The target was the transcription regulator PadR N-terminal domain-containing protein, from bacteria.

Target sequence: MKKADKNLLSGSTTLLVLSLLSSGDKYGYEMIAELEARSDHTFTLKEGTLYPILHTLEKDGAVKSYEKEAPTGRMRKYYRITRKGLRLLDEKKEEWVEFTHTVNAILAGTSPALA

Starting minibinder sequence: GDEEIKEELKEVFKDSPNPKEDAKAVARMILKGLYSFEGSSWEIKEAIESGDDDGMSAAEALRIYKKLDELLQ

In silico complex, binder last:
Amino acid sequence: MKKADKNLLSGSTTLLVLSLLSSGDKYGYEMIAELEARSDHTFTLKEGTLYPILHTLEKDGAVKSYEKEAPTGRMRKYYRITRKGLRLLDEKKEEWVEFTHTVNAILAGTSPALA
Amino acid sequence: GDEEIKEELKEVFKDSPNPKEDAKAVARMILKGLYSFEGSSWEIKEAIESGDDDGMSAAEALRIYKKLDELLQ
């Protein structure tokens, strides 16, 4: 069976892409470089993963694209998170916080510091 | 680094009758939760499939978890 789940890996990184764009408009290479740097190389984005995610997010109205001259002088396609994208990001962050409560409760359940 | 996380895991399970097995169970829970939350993230799936379930795997799982939490702040 083809690993269709590998193609869906791009969907699971959608939260990270929205998070990157929540701090400002960025073009593709800028998002790749920022994620790698901010995660201390724990997470990487490939172009083959990133651009399908951006296409899907734009089709769904979570991001918009526009062309702008980058600081390097080259015309680049920038992406901007929309209000819908920010709401989606907030919903996913709430789900994340719920998960962290579960993890932290287990880690703390054997620690006297949190009794 | 990894040494700080190993000390945290040792402290968490200091009163456990089987601390190594408890650390493995938590590592599996963390990795499976990360995979379910992120869906099909290839990097997380590789960590689950290729990782050892011993104490080093628990430290790696917790490190990945803490880094993702940091990025989502």
């Amino acid at each position: 069976m083809k690993k269709a789940d590998k193609n869906l890996l791009s969907g699971s990184t959608t939260l990270l892409v929205l998070s990157l764009l929540s701090s400002g408009d960025k073009y593709g290479y800028e998002m790749i470089a920022e994620l790698e740097a901010r995660s201390d190389h724990t997470f990487t984005l490939k172009e083959g993963t990133l651009y399908p995610i951006l296409h899907t997010l734009e089709k769904d109205g979570a991001v918009k694209s526009y062309e702008k001259e980058a600081p390097t002088g080259r015309m680049r396609k920038y992406y901007r998170i929309t209000r819908k994208g920010l709401r989606l990001l907030d919903e996913k962050k709430e789900e994340w916080v719920e998960f962290t409560h579960t993890v932290n409760a287990i880690l703390a359940g054997t620690s006297p510091a949190l009794a | 680094g990894d040494e700080e996380i190993k000390e945290e895991l040792k402290e968490v399970f200091k009163d456990s009758p089987n601390p190594k097995e408890d650390a493995k169970a938590v590592a599996r829970m963390i990795l499976k939760g990360l995979y379910s939350f992120e869906g099909s993230s290839w990097e997380i799936k590789e960590a689950i499939e290729s990782g050892d379930d011993d104490g080093m795997s628990a430290a790696e799982a917790l490190r990945i978890y803490k880094k993702l939490d940091e990025l989502l702040q």

All the structures and binding effects here were computed rather than measured, and they could be mistaken.

## Step 1: L72F

With L72F, in helix 4, the binder was predicted to hold the target about as tightly as the template, our best design so far. Leucine had rested against the target's Leu15 and Trp96. Phenylalanine kept both and reached Leu16, while the binder's Tyr65 lost its hydrogen bond to target Asn104. The ring seemed to fit without adding much, so we kept leucine.

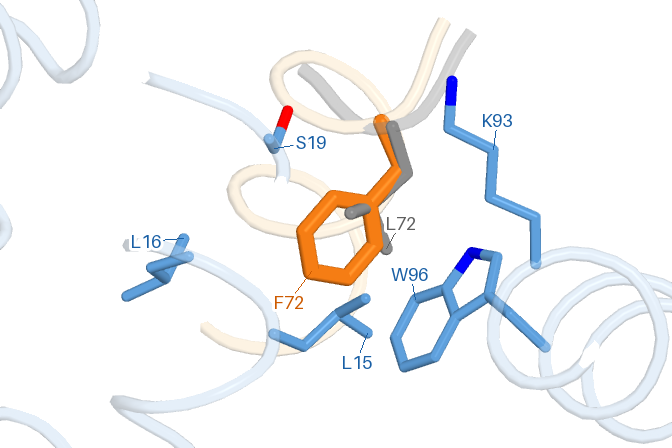
L72F, with the old side chain in gray, the new one in orange, and target residues including Leu15, Leu16 and Trp96 in blue. Throughout, dashed lines are the polar contacts of just the one model drawn; the discussion ignores those that don't recur across predictions.

## Step 2: L71I

With L71I, one position earlier, the modelled complex seemed about as tightly bound. Both isomers lay against the target's Arg38, Ser39 and Phe43, and both made a backbone hydrogen bond to Arg38. Moving the branch point apparently mattered little, and the template stood.

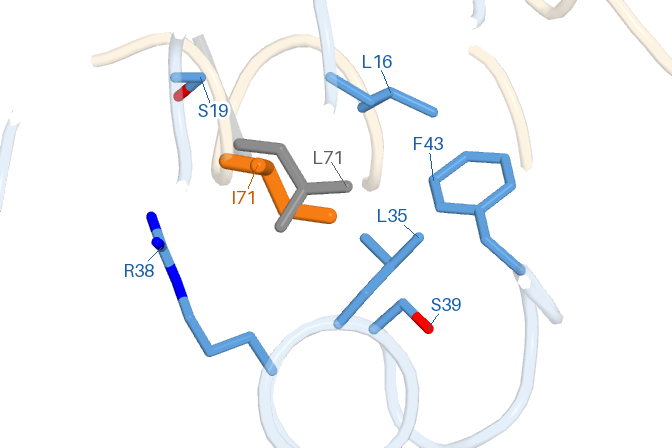
L71I beside target Arg38, Ser39 and Phe43.

## Step 3: M29V

M29V, in helix 2, against the template: roughly a tie in predicted binding. Methionine had spanned the target's Val103 and Ile106, whereas the shorter valine reached only Ile106. The binder's Tyr65 again lost its bond to target Asn104. Neither loss seemed costly, but with nothing gained, methionine stayed.

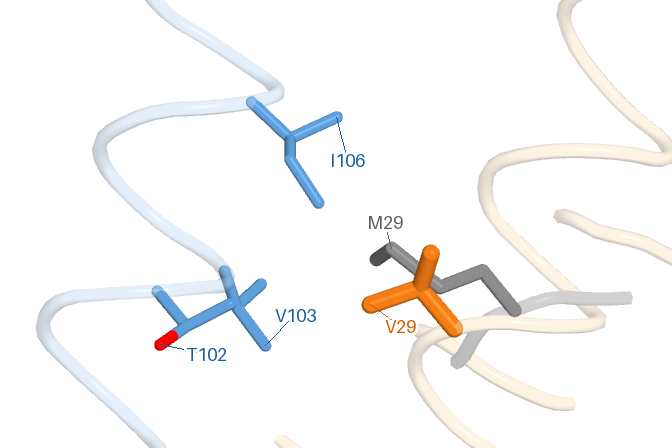
M29V beside target Thr102, Val103 and Ile106.

## Step 4: F37S and Y65V

With F37S in helix 2 and Y65V in helix 4, the binder was predicted to bind far less tightly. Its Phe37 had touched the target's Leu15, Glu95 and Trp96, and its Tyr65 had covered Trp96, Phe99, Thr100 and Val103. The variant could not be placed reliably and was dropped. Removing two rings probably stripped away much of the hydrophobic interface, though we could not divide the blame.

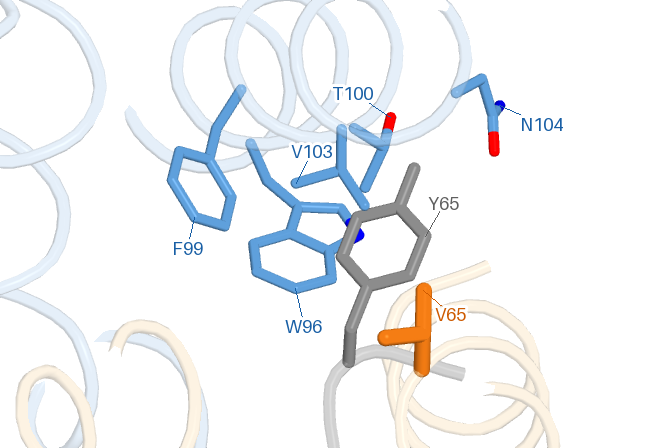
Y65V with target Trp96, Phe99, Thr100, Val103 and Asn104.

## Step 5: V26F

With V26F, in helix 2, the complex was predicted to be more tightly bound. Valine had only grazed the target's Ile106. Phenylalanine reached Val103, Ile106, Leu107 and Leu114, and the binder's Val12 also picked up target Ile106. The likely explanation was a hydrophobic patch that valine had been too short to cover. This variant became the template.

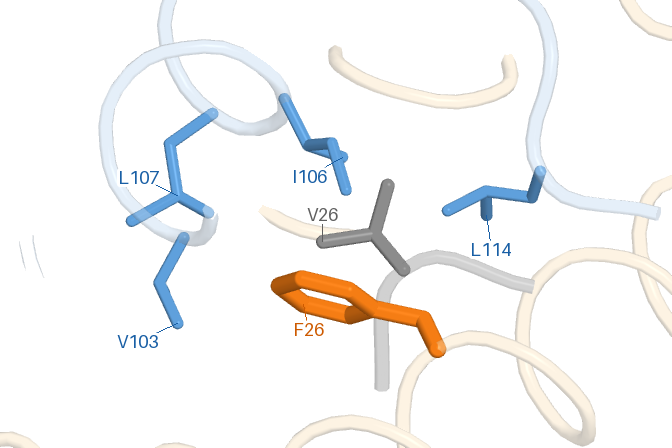
V26F beside target Val103, Ile106, Leu107 and Leu114.

## Step 6: E38F

E38F, in helix 2, against the template: about even in computed binding. Glutamate had touched the target's Gly11 and hydrogen-bonded to Thr14. Phenylalanine instead met Ser12, Leu15, Leu16 and Trp96, with a hydrogen bond between its backbone and that of Ser12. The new packing may only have repaid the lost polar contact, and we kept the template.

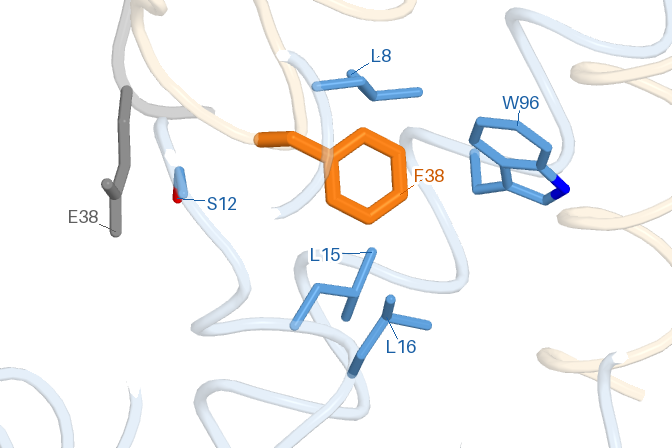
E38F near target Ser12, Leu15, Leu16 and Trp96, with the old binder laid onto the new pose.

## Step 7: E8V and L72I

With E8V in helix 1 and L72I in helix 4, the binder was expected to bind less tightly. Its Glu8 had brushed target Leu107, and valine found no lasting partner. Isoleucine kept the target's Leu15 and Trp96 and added Lys93, while the bond from binder Tyr65 to target Asn104 disappeared. Both new residues branch near the backbone, which helices tend to dislike, so either could have contributed. Neither was kept.

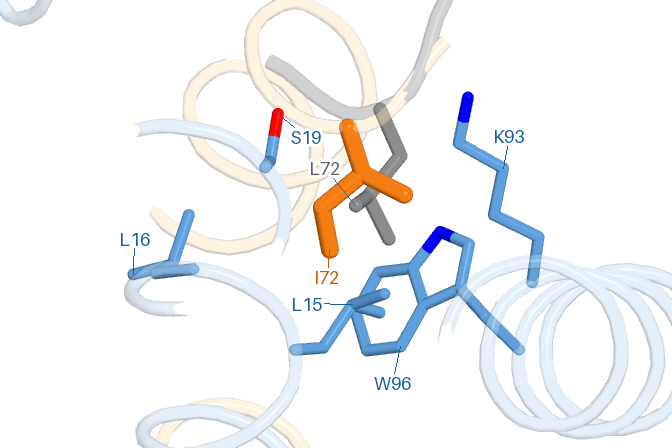
L72I beside target Leu15, Lys93 and Trp96.

## Step 8: L34E and L71A

With L34E in helix 2 and L71A in helix 4, the modelled complex seemed far more loosely bound. The binder's Leu34 had leaned on target Trp96, and its Leu71 on target Leu16, Arg38, Ser39 and Phe43. No trustworthy arrangement emerged, and the pair was discarded. A charge beside a hydrophobic surface, a gap left by alanine, or both might have been responsible.

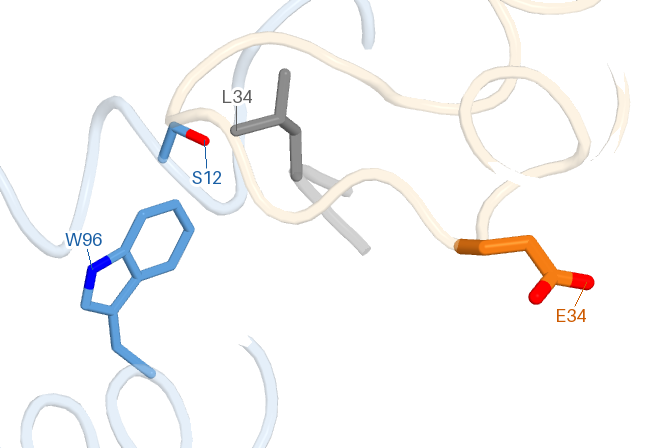
L34E near target Ser12 and Trp96, with the variant laid onto the template's pose.

## Step 9: E38M

E38M against the template: essentially a draw in predicted binding. Methionine touched the target's Gly11 and Ser12 but gave up glutamate's hydrogen bond to Thr14. Elsewhere, binder Phe37 gained target Leu15, and binder Phe26 lost target Leu114. These small trades seemed to cancel, leaving the template unchanged.

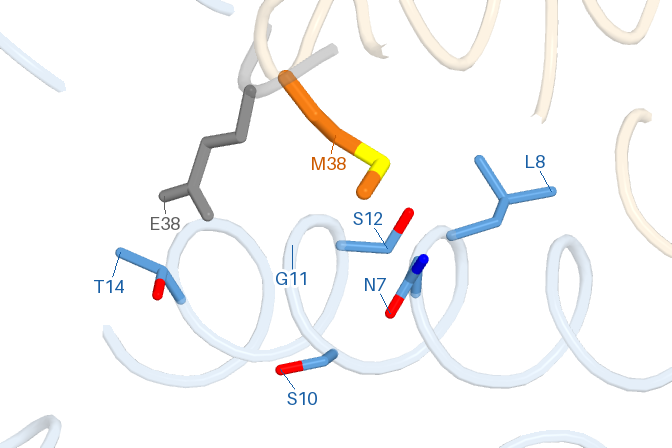
E38M beside target Gly11, Ser12 and Thr14.

## Step 10: E38F and L68G

With E38F in helix 2 and L68G in helix 4, the binder was predicted to grip the target more tightly. Its Leu68 had occupied the target's Leu16, Phe43 and Trp96. Glycine hardly touched that patch, but the pose shifted, and Phe38 took over those same residues in place of glutamate's contacts with target Gly11 and Thr14. Among other adjustments, binder Leu71 traded target Leu16 for Leu35, and binder Leu34 left target Trp96.

Remember that E38F alone had tied. Removing the leucine plausibly made room for the ring, although we never saw L68G by itself. Both replacements entered the template.

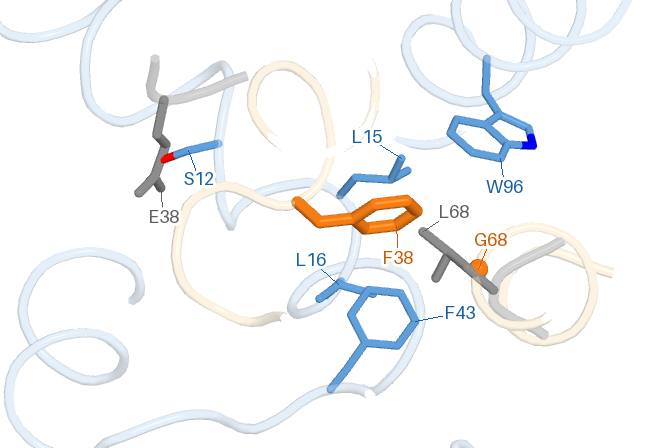
E38F and L68G near target Leu16, Phe43 and Trp96, with the old binder laid onto the new pose.

## Step 11: V12W

With V12W, in helix 1, the computed complex seemed more loosely bound. Valine had sat against the target's Ile106 and Leu107. Tryptophan kept only Leu107, and binder Met29 lost target Thr102. The indole was perhaps too bulky to settle there, so valine stayed.

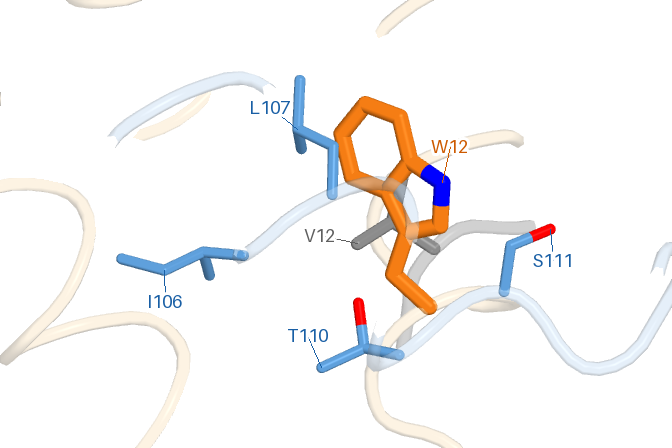
V12W beside target Ile106 and Leu107.

## Step 12: L72P

L72P against the template: a large advantage to the template in predicted binding. Leucine had contacted the target's Leu15 and Trp96 and made a backbone hydrogen bond to Lys93. With proline, the binder's placement became uncertain. Proline lacks the amide hydrogen that a helix uses, so it may have distorted the end of helix 4 as well as removing leucine's packing. We left it behind.

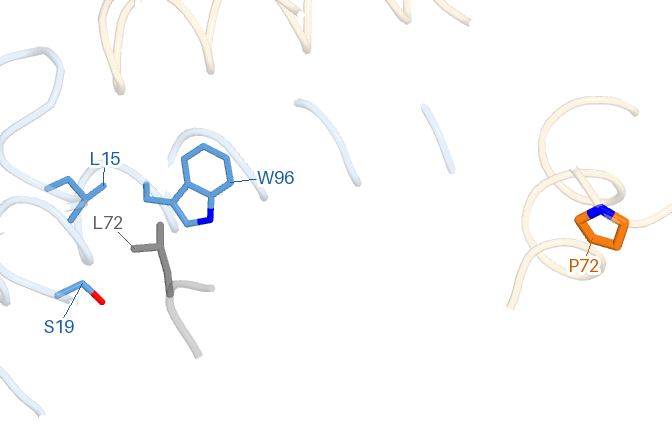
L72P near target Leu15, Ser19 and Trp96, with the variant laid onto the template's pose.

## Step 13: D69S

With D69S, in helix 4, the binder was expected to bind about as tightly. Aspartate had pressed against target Trp96 and hydrogen-bonded to it, while serine only skimmed Trp96 and Thr100. That suggested the aspartate's contacts were worth little overall. The template stood.

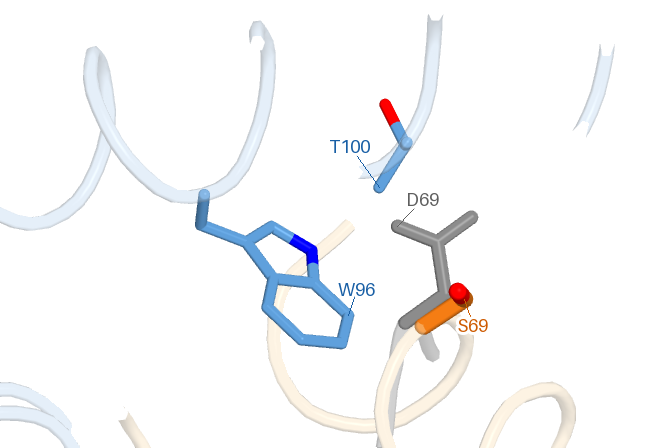
D69S beside target Trp96 and Thr100.

## Step 14: K67N

With K67N, also in helix 4, the complex was predicted to be far more loosely bound. Lysine had formed a salt bridge with Asp40, in a target loop, and lain along Ser39, Thr42 and Phe43. The variant gave no dependable pose to inspect, but a short, neutral asparagine presumably supplied neither the reach nor the charge. Lysine stayed.

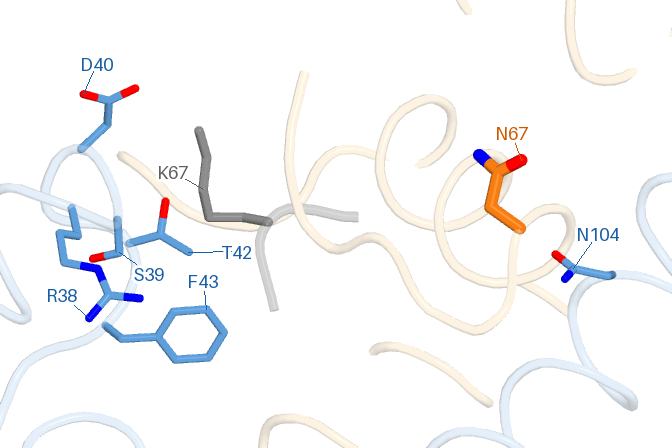
K67N near target Ser39, Asp40, Thr42 and Phe43, with the variant laid onto the template's pose.

## Step 15: I30V

I30V, in helix 2, against the template: near enough a tie in modelled binding. Isoleucine had made only glancing contact with the target's Phe99 and Val103. Valine settled against Val103, while binder Leu71 lost target Leu35. One methyl group seemed to matter little here, and we retained isoleucine.

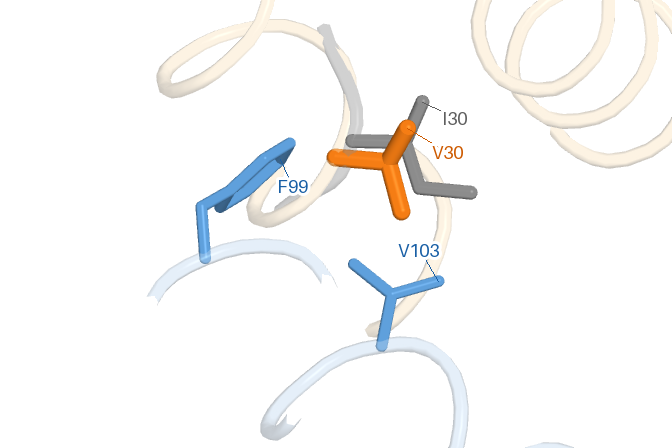
I30V beside target Phe99 and Val103.

## Step 16: D69F

With D69F, the binder was predicted to bind more tightly. Phenylalanine gave up aspartate's contacts with target Trp96, hydrogen bond included, and lay against Thr100. Meanwhile, binder Lys67 lost target Ser39 and Phe43, and binder Leu71 also lost Ser39, so the contacts alone did not explain the gain. Since serine had removed the charge without benefit, the ring's larger nonpolar surface may have helped. This became the template.

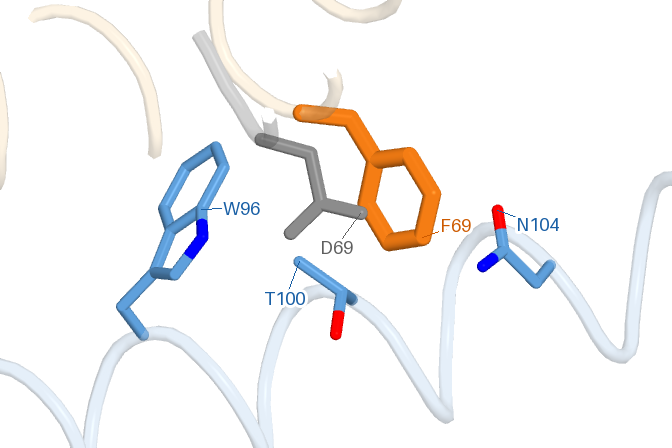
D69F beside target Trp96, Thr100 and Asn104.

## Step 17: E49W and L72Y

With E49W in helix 3 and L72Y in helix 4, the modelled complex seemed more loosely bound. Glutamate had had no regular target partner, and tryptophan reached the target's Met1. Tyrosine kept target Trp96 but exchanged Leu15 for Ser19, and binder Leu71 lost its backbone hydrogen bond to target Arg38. Phenylalanine had been tolerated at position 72 in an earlier template, so the hydroxyl was one suspect, but so was the new tryptophan. Neither replacement was kept.

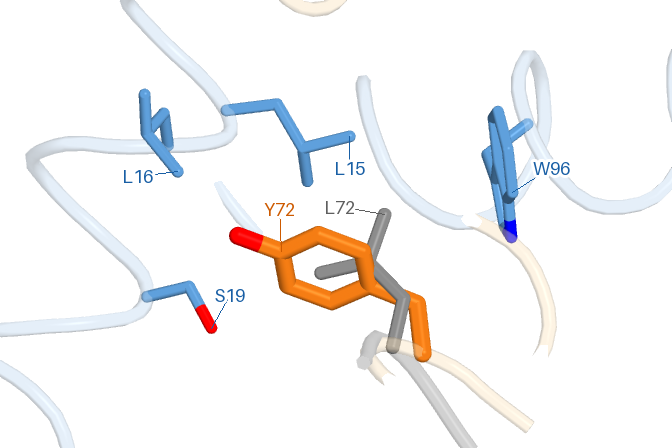
L72Y beside target Leu15, Leu16, Ser19 and Trp96.

## The design and its lessons

The best design overall came from step 16. It carried V26F, E38F, L68G and D69F, and its predicted binding was far better than that of the start, with a confidently modelled interface.

Final sequence: GDEEIKEELKEVFKDSPNPKEDAKAFARMILKGLYSFFGSSWEIKEAIESGDDDGMSAAEALRIYKKGFELLQ

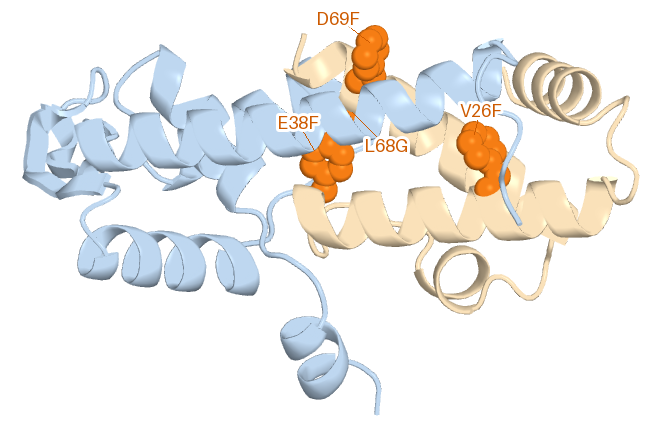
The whole final complex, with the target in pale blue, the binder in pale orange, and side chains that differ from the start as orange spheres.

So what did this target want? The predictions favored broad hydrophobic coverage from binder helices 2 and 4. That meant aromatic rings at binder positions 37 and 65 around target Trp96 and Phe99, at 26 against Val103, Ile106 and Leu107, and at 69 against Thr100. A ring at binder position 38 suited the target's Leu16, Phe43 and Trp96, but paid off only alongside glycine at 68. Around that core, the predictions favored a long, positive side chain at binder position 67 facing target Asp40, a compact valine at 12, and nonpolar residues such as leucine at 71 and 72. Binder positions 29 and 30 tolerated trimming to valine.

They argued against tryptophan at binder position 12, asparagine at 67 and proline at 72. They also disfavored shrinking 37 and 65 together, or combining a charge at 34 with alanine at 71. Above all, they favored added bulk only in particular places, and touching more of the target was not enough by itself.